Side-chain replacements in a nanobody against a DUF1292 domain-containing protein

The starting design is a 118-residue nanobody modelled against a DUF1292 domain-containing protein. Every structure here is computed, and every statement about binding is drawn from those predictions, not from measurement.

Target sequence: MQITTASLIVNPCDDEYDDMALLCCHSEDGELFSLTRFPDENEVEITIRDDKTHTVSSLKVTFSAERLLVEIDPADGNELDGHKVFEIHHSTSADELRDVEETLQIILENVGTYVSEIA

Starting nanobody: QVQLQESGGGLVQAGGSLRLSCAASGSSFWIMPAGWYRQAPGKEREFVAAITLGGTTRYADSVKGRFTISRDNAKNTVYLQMNSLKPEDTAVYYCAVLVLIEGLTTYWGQGTQVTVSS

Predicted structure:
Amino acid sequence: MQITTASLIVNPCDDEYDDMALLCCHSEDGELFSLTRFPDENEVEITIRDDKTHTVSSLKVTFSAERLLVEIDPADGNELDGHKVFEIHHSTSADELRDVEETLQIILENVGTYVSEIA
Amino acid sequence: QVQLQESGGGLVQAGGSLRLSCAASGSSFWIMPAGWYRQAPGKEREFVAAITLGGTTRYADSVKGRFTISRDNAKNTVYLQMNSLKPEDTAVYYCAVLVLIEGLTTYWGQGTQVTVSS
């Protein structure tokens, strides 16, 4: 699945929602993608198009200045319209990339693999 | 702009039930997580329940097993079903929704009074 977005939008810890960590974006066509994590849980919630949601207990996320790549187990992809890979092309401003990276590290703690390509 | 309308509060006897509703209206937005908070006179506002876009729920220990948060994304409405109410649940209840438009903004409802008499 490929999405083009102007910016990745993050909230690393939202006290108002029981310390939830969130990464989200939408395409110009209004397609939604999000990753949600509660730090004391062992799963990441993935939502696509605002109507398909599945929680995964393992994923790999690769992040660069131009791309976010999310890879999940094939079995989990069956619940997300058969998608095993989500490729988000983004234009997030350079001064926000650190915040995105920090939020991803929180989302993936003890659940997934984070690969930074920012350097 | 997003506007929230809360309803469903009132006076109820201990052991009774109430259902709170929080309906969001506006143009071109997504509700990400949503939640309920409460504030009794002279106390700090406290977390009650939260629900993600996908339906994952969280509860304060004091309400687990008695309260149920839910949402209807087609109606942009969040609910709190409150069962087995106790006098200690007396408070003004606020909904809070994290809304995605260009960025993320939390909108708060006006508050609805819940009073539980013995």

Residues are numbered sequentially along each chain, not by an antibody scheme. The nanobody covers a set of target strands and the acidic loops beside them. Its Trp30 and Met32 in CDR1, with Leu100 and Leu104 in CDR3, lie across the target's Ile9, Leu22, Cys24, His26 and Leu32. The backbone of CDR3 residues 96 to 98 hydrogen-bonds to the target's Tyr17, and framework Tyr37 reaches the same loop. CDR2 meets the target's Phe38, Glu45 and Thr47, and its Arg58 forms salt bridges with Asp18, Asp40 and Glu41. Each design below carries replacements in the nanobody and is compared with the parent, the best design up to that point.

G54Q/I101L is predicted to be strongly deleterious. In the parent, Gly54 of CDR2 only grazes the target's Glu45 and Thr53, while Ile101 of CDR3 hydrogen-bonds through its backbone to the target's His26. The new design cannot be placed reliably on the target. Glutamine may need room or backbone flexibility that only glycine allows, but the two replacements cannot be separated.

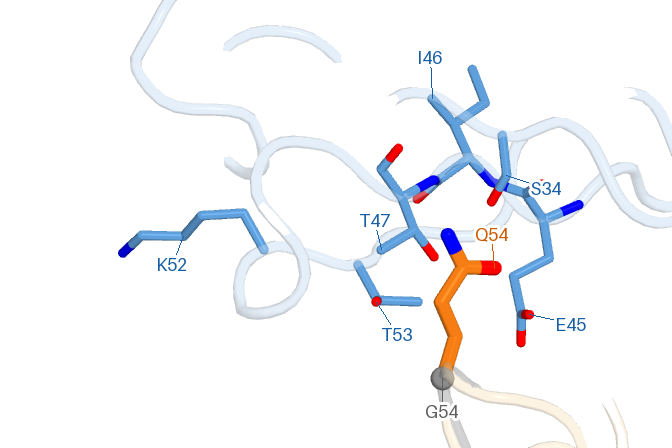
G54Q, laid onto the parent's pose near the target's Glu45, Thr47 and Thr53, with the old side chain gray, the new one orange and target residues blue. Throughout, dashed lines are the polar contacts of just the one model drawn; only those that persist from model to model count as bonds in the text.

T106N is predicted to be beneficial. Thr106 in CDR3 hydrogen-bonds to the target's Glu16, whereas asparagine hydrogen-bonds to Tyr17 and also rests against it. The longer amide side chain probably helps by securing a tyrosine that the CDR3 backbone already holds. This design becomes the parent.

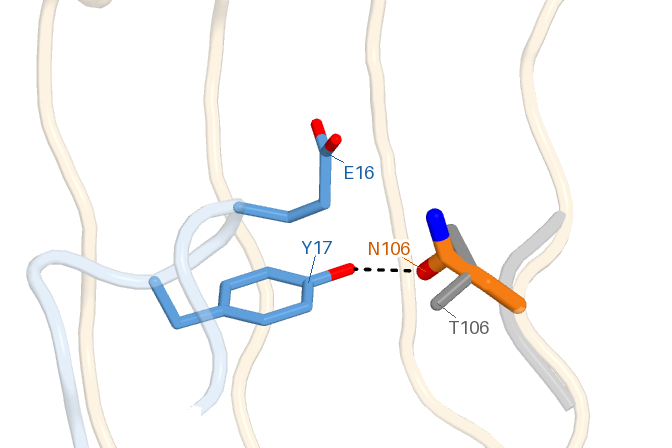
T106N beside the target's Glu16 and Tyr17.

For L53I/L98R, the predicted effect is beneficial. Isoleucine at CDR2 position 53 touches the target's Thr47 and Asp50, just as leucine does. In CDR3, Arg98 keeps leucine's backbone hydrogen bond and side-chain contact with the target's Tyr17 and adds a salt bridge to Asp14. Arginine suits such a site because its hydrocarbon stem can lie against a ring while its charged tip reaches a carboxylate. That is a plausible source of the gain, although neither replacement is tested alone. Both are carried forward.

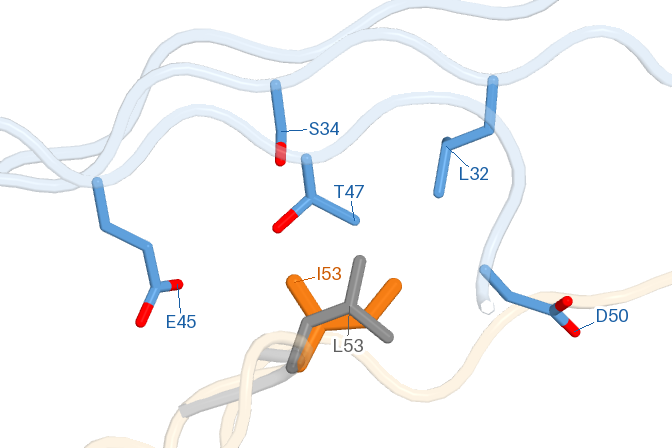
L53I near the target's Thr47 and Asp50.

A34N/V97A is predicted to be highly deleterious. The parent's Ala34 in CDR1 lightly brushes the target's Tyr17, and Val97 in CDR3 makes a backbone hydrogen bond to it. With both replaced, no dependable binding arrangement emerges. Asparagine could crowd the tyrosine's surroundings, or alanine could support the CDR3 backbone less well than valine. The parent is kept.

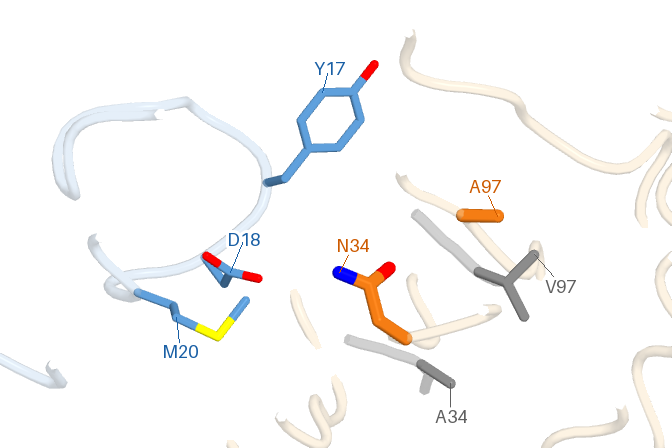
A34N/V97A near the target's Tyr17, Asp18 and Met20.

I53V/L100F is predicted to be neutral. The shorter Val53 keeps the target's Thr47 but loses Asp50. In CDR3, Phe100 retains leucine's contacts with the target's Ile9, Cys24 and His26 and extends to Cys25 and Leu32. Elsewhere, the nanobody's Ala96 gains contact with Tyr17 and its Leu104 loses Cys24. The strand surface evidently has room for a ring, but gains and losses may cancel, and neither replacement is retained.

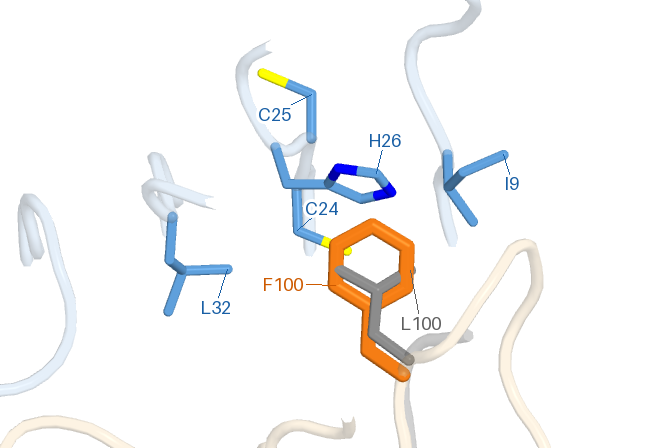
L100F against the target's Ile9, Cys24, Cys25, His26 and Leu32.

With T52R, the prediction is strongly deleterious. Thr52 in CDR2 sits against the target's Thr36 and Phe38 and hydrogen-bonds to Glu45. Arginine might seem a natural partner for that glutamate, yet the design has no reliable placement on the target. The likely reason is that a snug site for a small hydroxyl side chain cannot take a much larger one, whatever its charge.

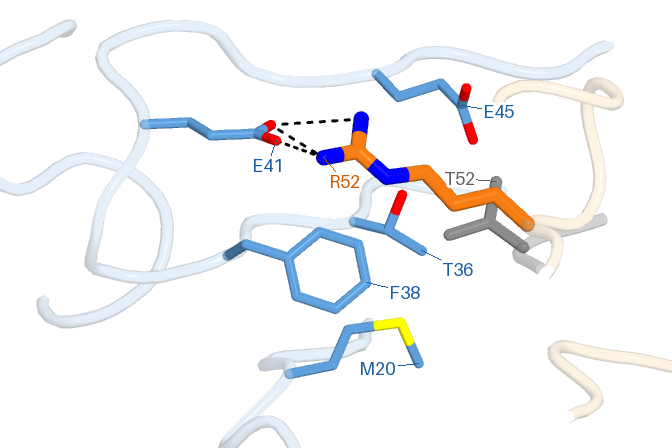
T52R among the target's Thr36, Phe38 and Glu45.

T56K comes out neutral in the prediction. Thr56, also in CDR2, touches the target's Phe38 and hydrogen-bonds to Glu45. Lysine keeps the Phe38 contact and trades the hydrogen bond for salt bridges with Glu41 and Glu43. Exposed charges are already well solvated by water, so pairing them may only repay what is lost. Threonine stays.

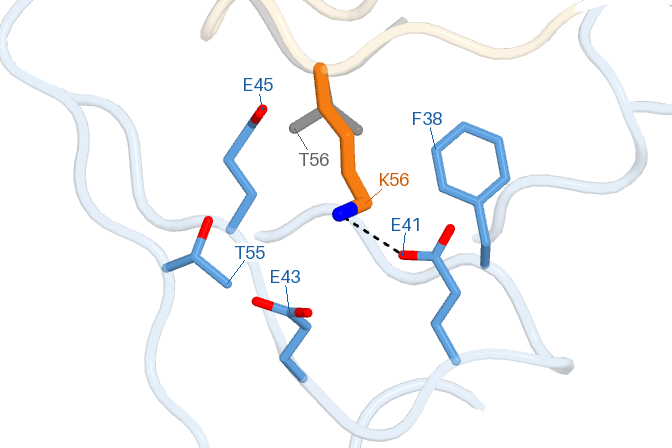
T56K near the target's Phe38, Glu41, Glu43 and Glu45.

P33R/T56L is predicted to be deleterious. Pro33 in CDR1 lies against the target's Tyr17 and Met20. Arginine keeps Met20 but leaves Tyr17 for a salt bridge with Asp18, while the nanobody's Arg58 loses its own hold on Asp18. The new charge therefore seems to displace an existing one. Leu56 touches the target's Phe38 and Glu45 but has no hydroxyl for the hydrogen bond. The nanobody's Tyr37 also gives up its bond to the Glu16 backbone and contacts Tyr17. Either replacement could contribute, and both are dropped.

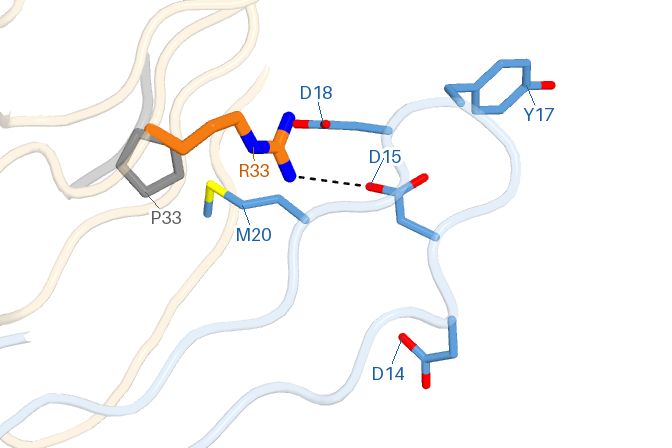
P33R near the target's Tyr17, Asp18 and Met20.

The prediction for P33V/I101R is beneficial. Valine, compact and nonpolar like proline, preserves the contacts with the target's Tyr17 and Met20. Arg101 makes the same backbone hydrogen bond to the target's His26 as isoleucine, and the nanobody's Asn73 loses a bond to the Asp50 backbone. These contacts do not explain the improvement, though extra positive charge may suit so acidic a target. This design is the new parent.

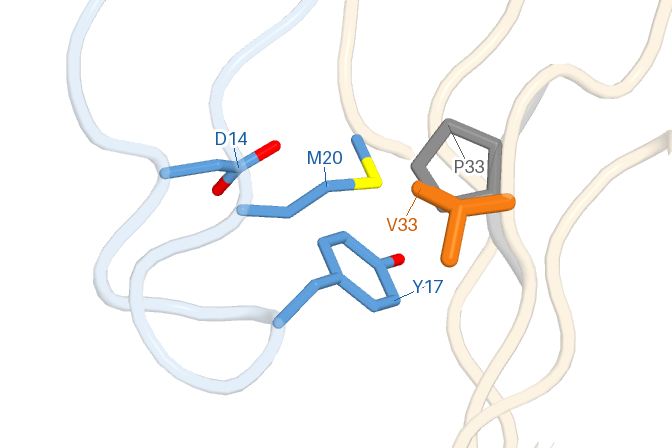
P33V beside the target's Tyr17 and Met20.

T56S is predicted to be neutral. Serine keeps the hydroxyl and its hydrogen bond to the target's Glu45 but, lacking threonine's methyl group, no longer touches Phe38. That contact appears to add little by itself. The parent stands.

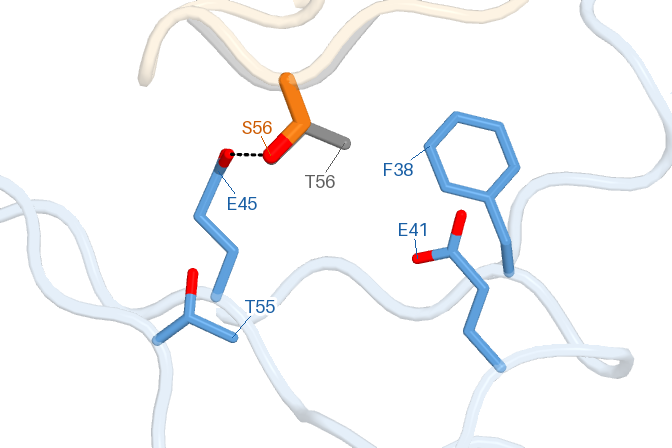
T56S near the target's Phe38 and Glu45.

V33A/R101P makes essentially no predicted difference. Alanine still reaches the target's Tyr17 and Met20. Proline, which has no backbone NH, rests against the target's His26 without the hydrogen bond that Arg101 makes, and framework Trp108 gains contact with Glu16. The pair is not adopted, but it suggests that a very small side chain suffices at 33 and that neither the charge nor the backbone bond at 101 is essential.

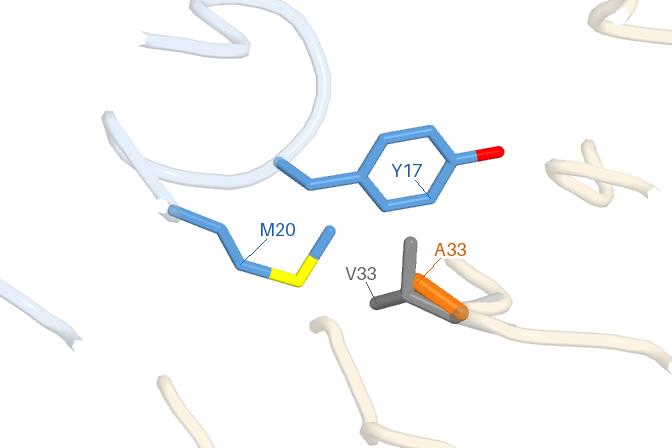
V33A beside the target's Tyr17 and Met20.

T52H/A96Y is predicted to be severely deleterious. His52 still hydrogen-bonds to the target's Glu45, but it leaves Phe38 and leans on Met20, Thr36 and Glu45. Tyr96 touches the target's Tyr17 without the backbone hydrogen bond that alanine makes. The nanobody also loses the bonds from Val97 to Tyr17 and from Gly54 to Glu45, along with the salt bridge from Arg58 to Glu41. Two rings in place of small side chains seem to push both CDR2 and CDR3 out of position, though their shares are unknown.

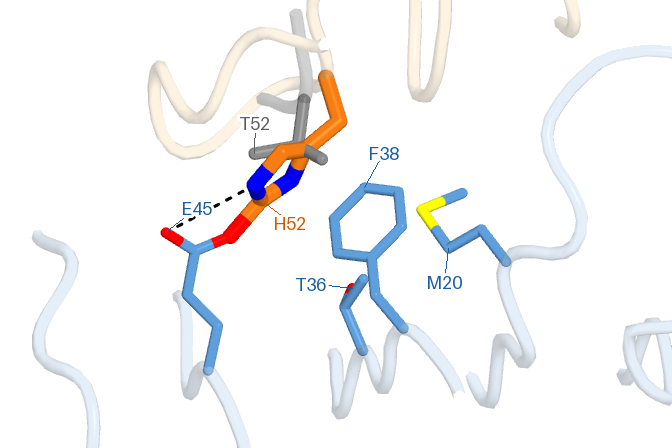
T52H among the target's Met20, Thr36, Phe38 and Glu45.

For G54S/L100I, the predicted effect is strongly deleterious. In this parent, the Gly54 backbone hydrogen-bonds to the target's Glu45, and Leu100 covers Ile9, Cys24 and His26. The new design finds no trustworthy position on the target. Both designs that replace Gly54 behave this way, while phenylalanine is accepted at 100, so suspicion falls on the loss of glycine. Isoleucine's branching near the backbone remains a possible cause.

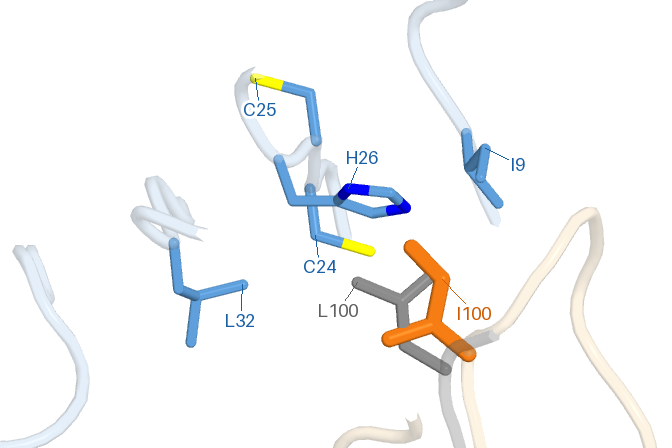
L100I near the target's Ile9, Cys24 and His26.

V33W/R58F is predicted to be deleterious by a wide margin. Trp33 keeps the target's Met20 but loses Tyr17. Phe58 retains contact with the target's Phe38 but cannot form arginine's salt bridges with Asp18, Asp40 and Glu41. The backbone bonds from the nanobody's Ala96 and Val97 to Tyr17 disappear, as does Thr56's contact with Phe38. New contacts from Tyr37 to Tyr17 and from Ile53 to Leu32 do not compensate. Crowding near the tyrosine and loss of charge pairing may both matter.

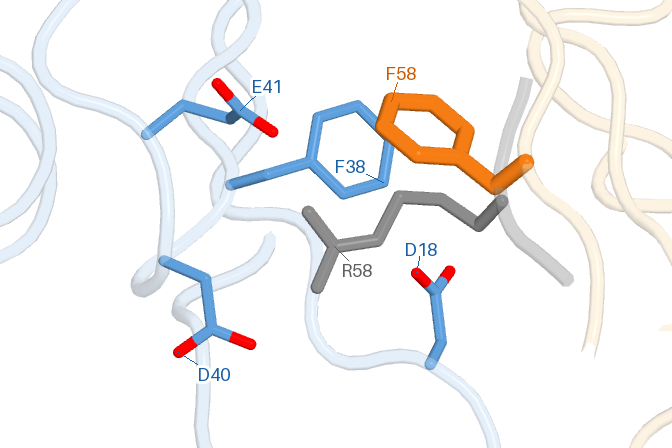
R58F near the target's Asp18, Phe38, Asp40 and Glu41.

A34T has a large deleterious effect in the prediction. Alanine only skims the target's Tyr17, and threonine makes no consistent target contact, yet its surroundings rearrange. The nanobody's Val33 loses Tyr17, its Tyr37 loses the bond to the Glu16 backbone, and its Gly54 loses the bond to Glu45. Tyr37 and Trp108 now touch Tyr17, and Arg98 gains a salt bridge with Asp18, without making up the loss. Alanine probably matters for the space it leaves, which would also fit the result with asparagine.

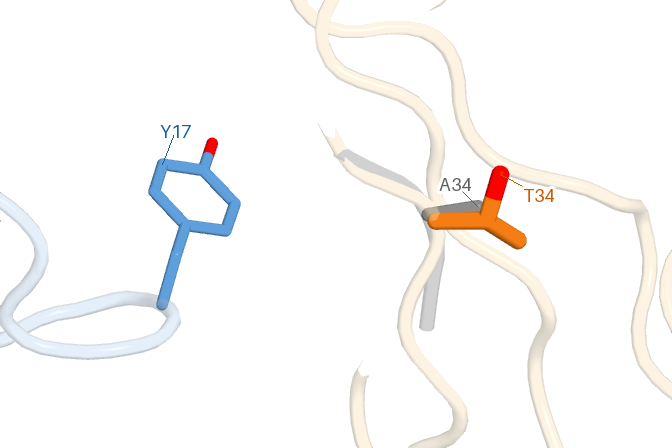
A34T beside the target's Tyr17.

T56R is predicted to be neutral. Like lysine, arginine keeps the target's Phe38 and exchanges the Glu45 hydrogen bond for salt bridges with Glu41 and Glu43. The nanobody's Trp30 also loses contact with Asp50. Again the new charge pairs seem to be an even trade, and threonine remains.

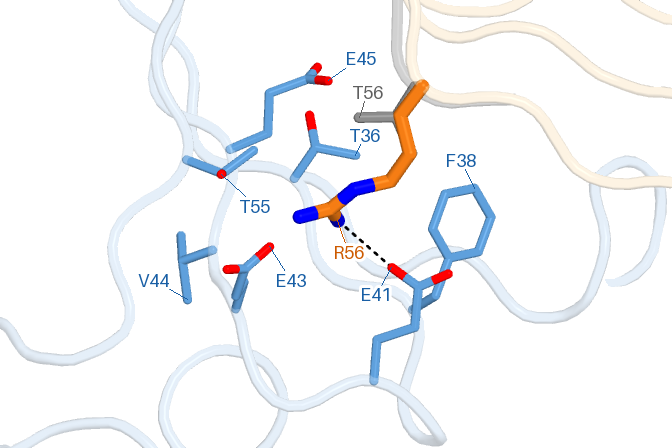
T56R near the target's Phe38, Glu41, Glu43 and Glu45.

The best design overall carries P33V/L53I/L98R/I101R/T106N. It is predicted to bind far better than the starting design, and its interface is modelled with confidence.

Final nanobody: QVQLQESGGGLVQAGGSLRLSCAASGSSFWIMVAGWYRQAPGKEREFVAAITIGGTTRYADSVKGRFTISRDNAKNTVYLQMNSLKPEDTAVYYCAVRVLREGLTNYWGQGTQVTVSS

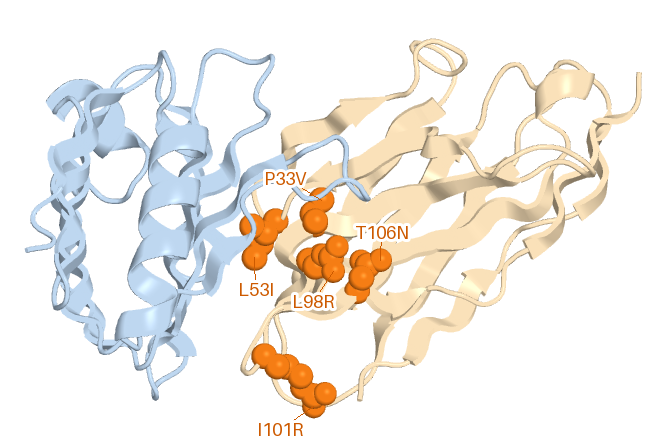
The final complex, with the target pale blue, the nanobody pale orange and the side chains that differ from the start shown as orange spheres.

The predictions favor a binder that encloses the target's Tyr17 without crowding it. That means backbone hydrogen bonds from nanobody positions 96 to 98, asparagine at 106, alanine at 34 and a small nonpolar side chain at 33. On the target's strands, the favored designs keep hydrophobic residues at 30, 32, 100 and 104 over Ile9, Leu22, Cys24, His26 and Leu32. Near the target's Glu45, they keep the small hydroxyl side chain of Thr52 and the glycine at 54.

Positive charge appears most useful where it reaches an acidic loop without displacing other contacts, as with Arg58 at the target's Asp18, Asp40 and Glu41 and Arg98 at Asp14. Positions 56 and 101 accept varied side chains, and 53 accepts several branched hydrophobic ones. The predictions argue most directly against enlarging Ala34 or putting arginine at 52. On the weaker evidence of paired replacements, they also disfavor bulk at 33 or 96, replacing Gly54 and giving up the charge at 58.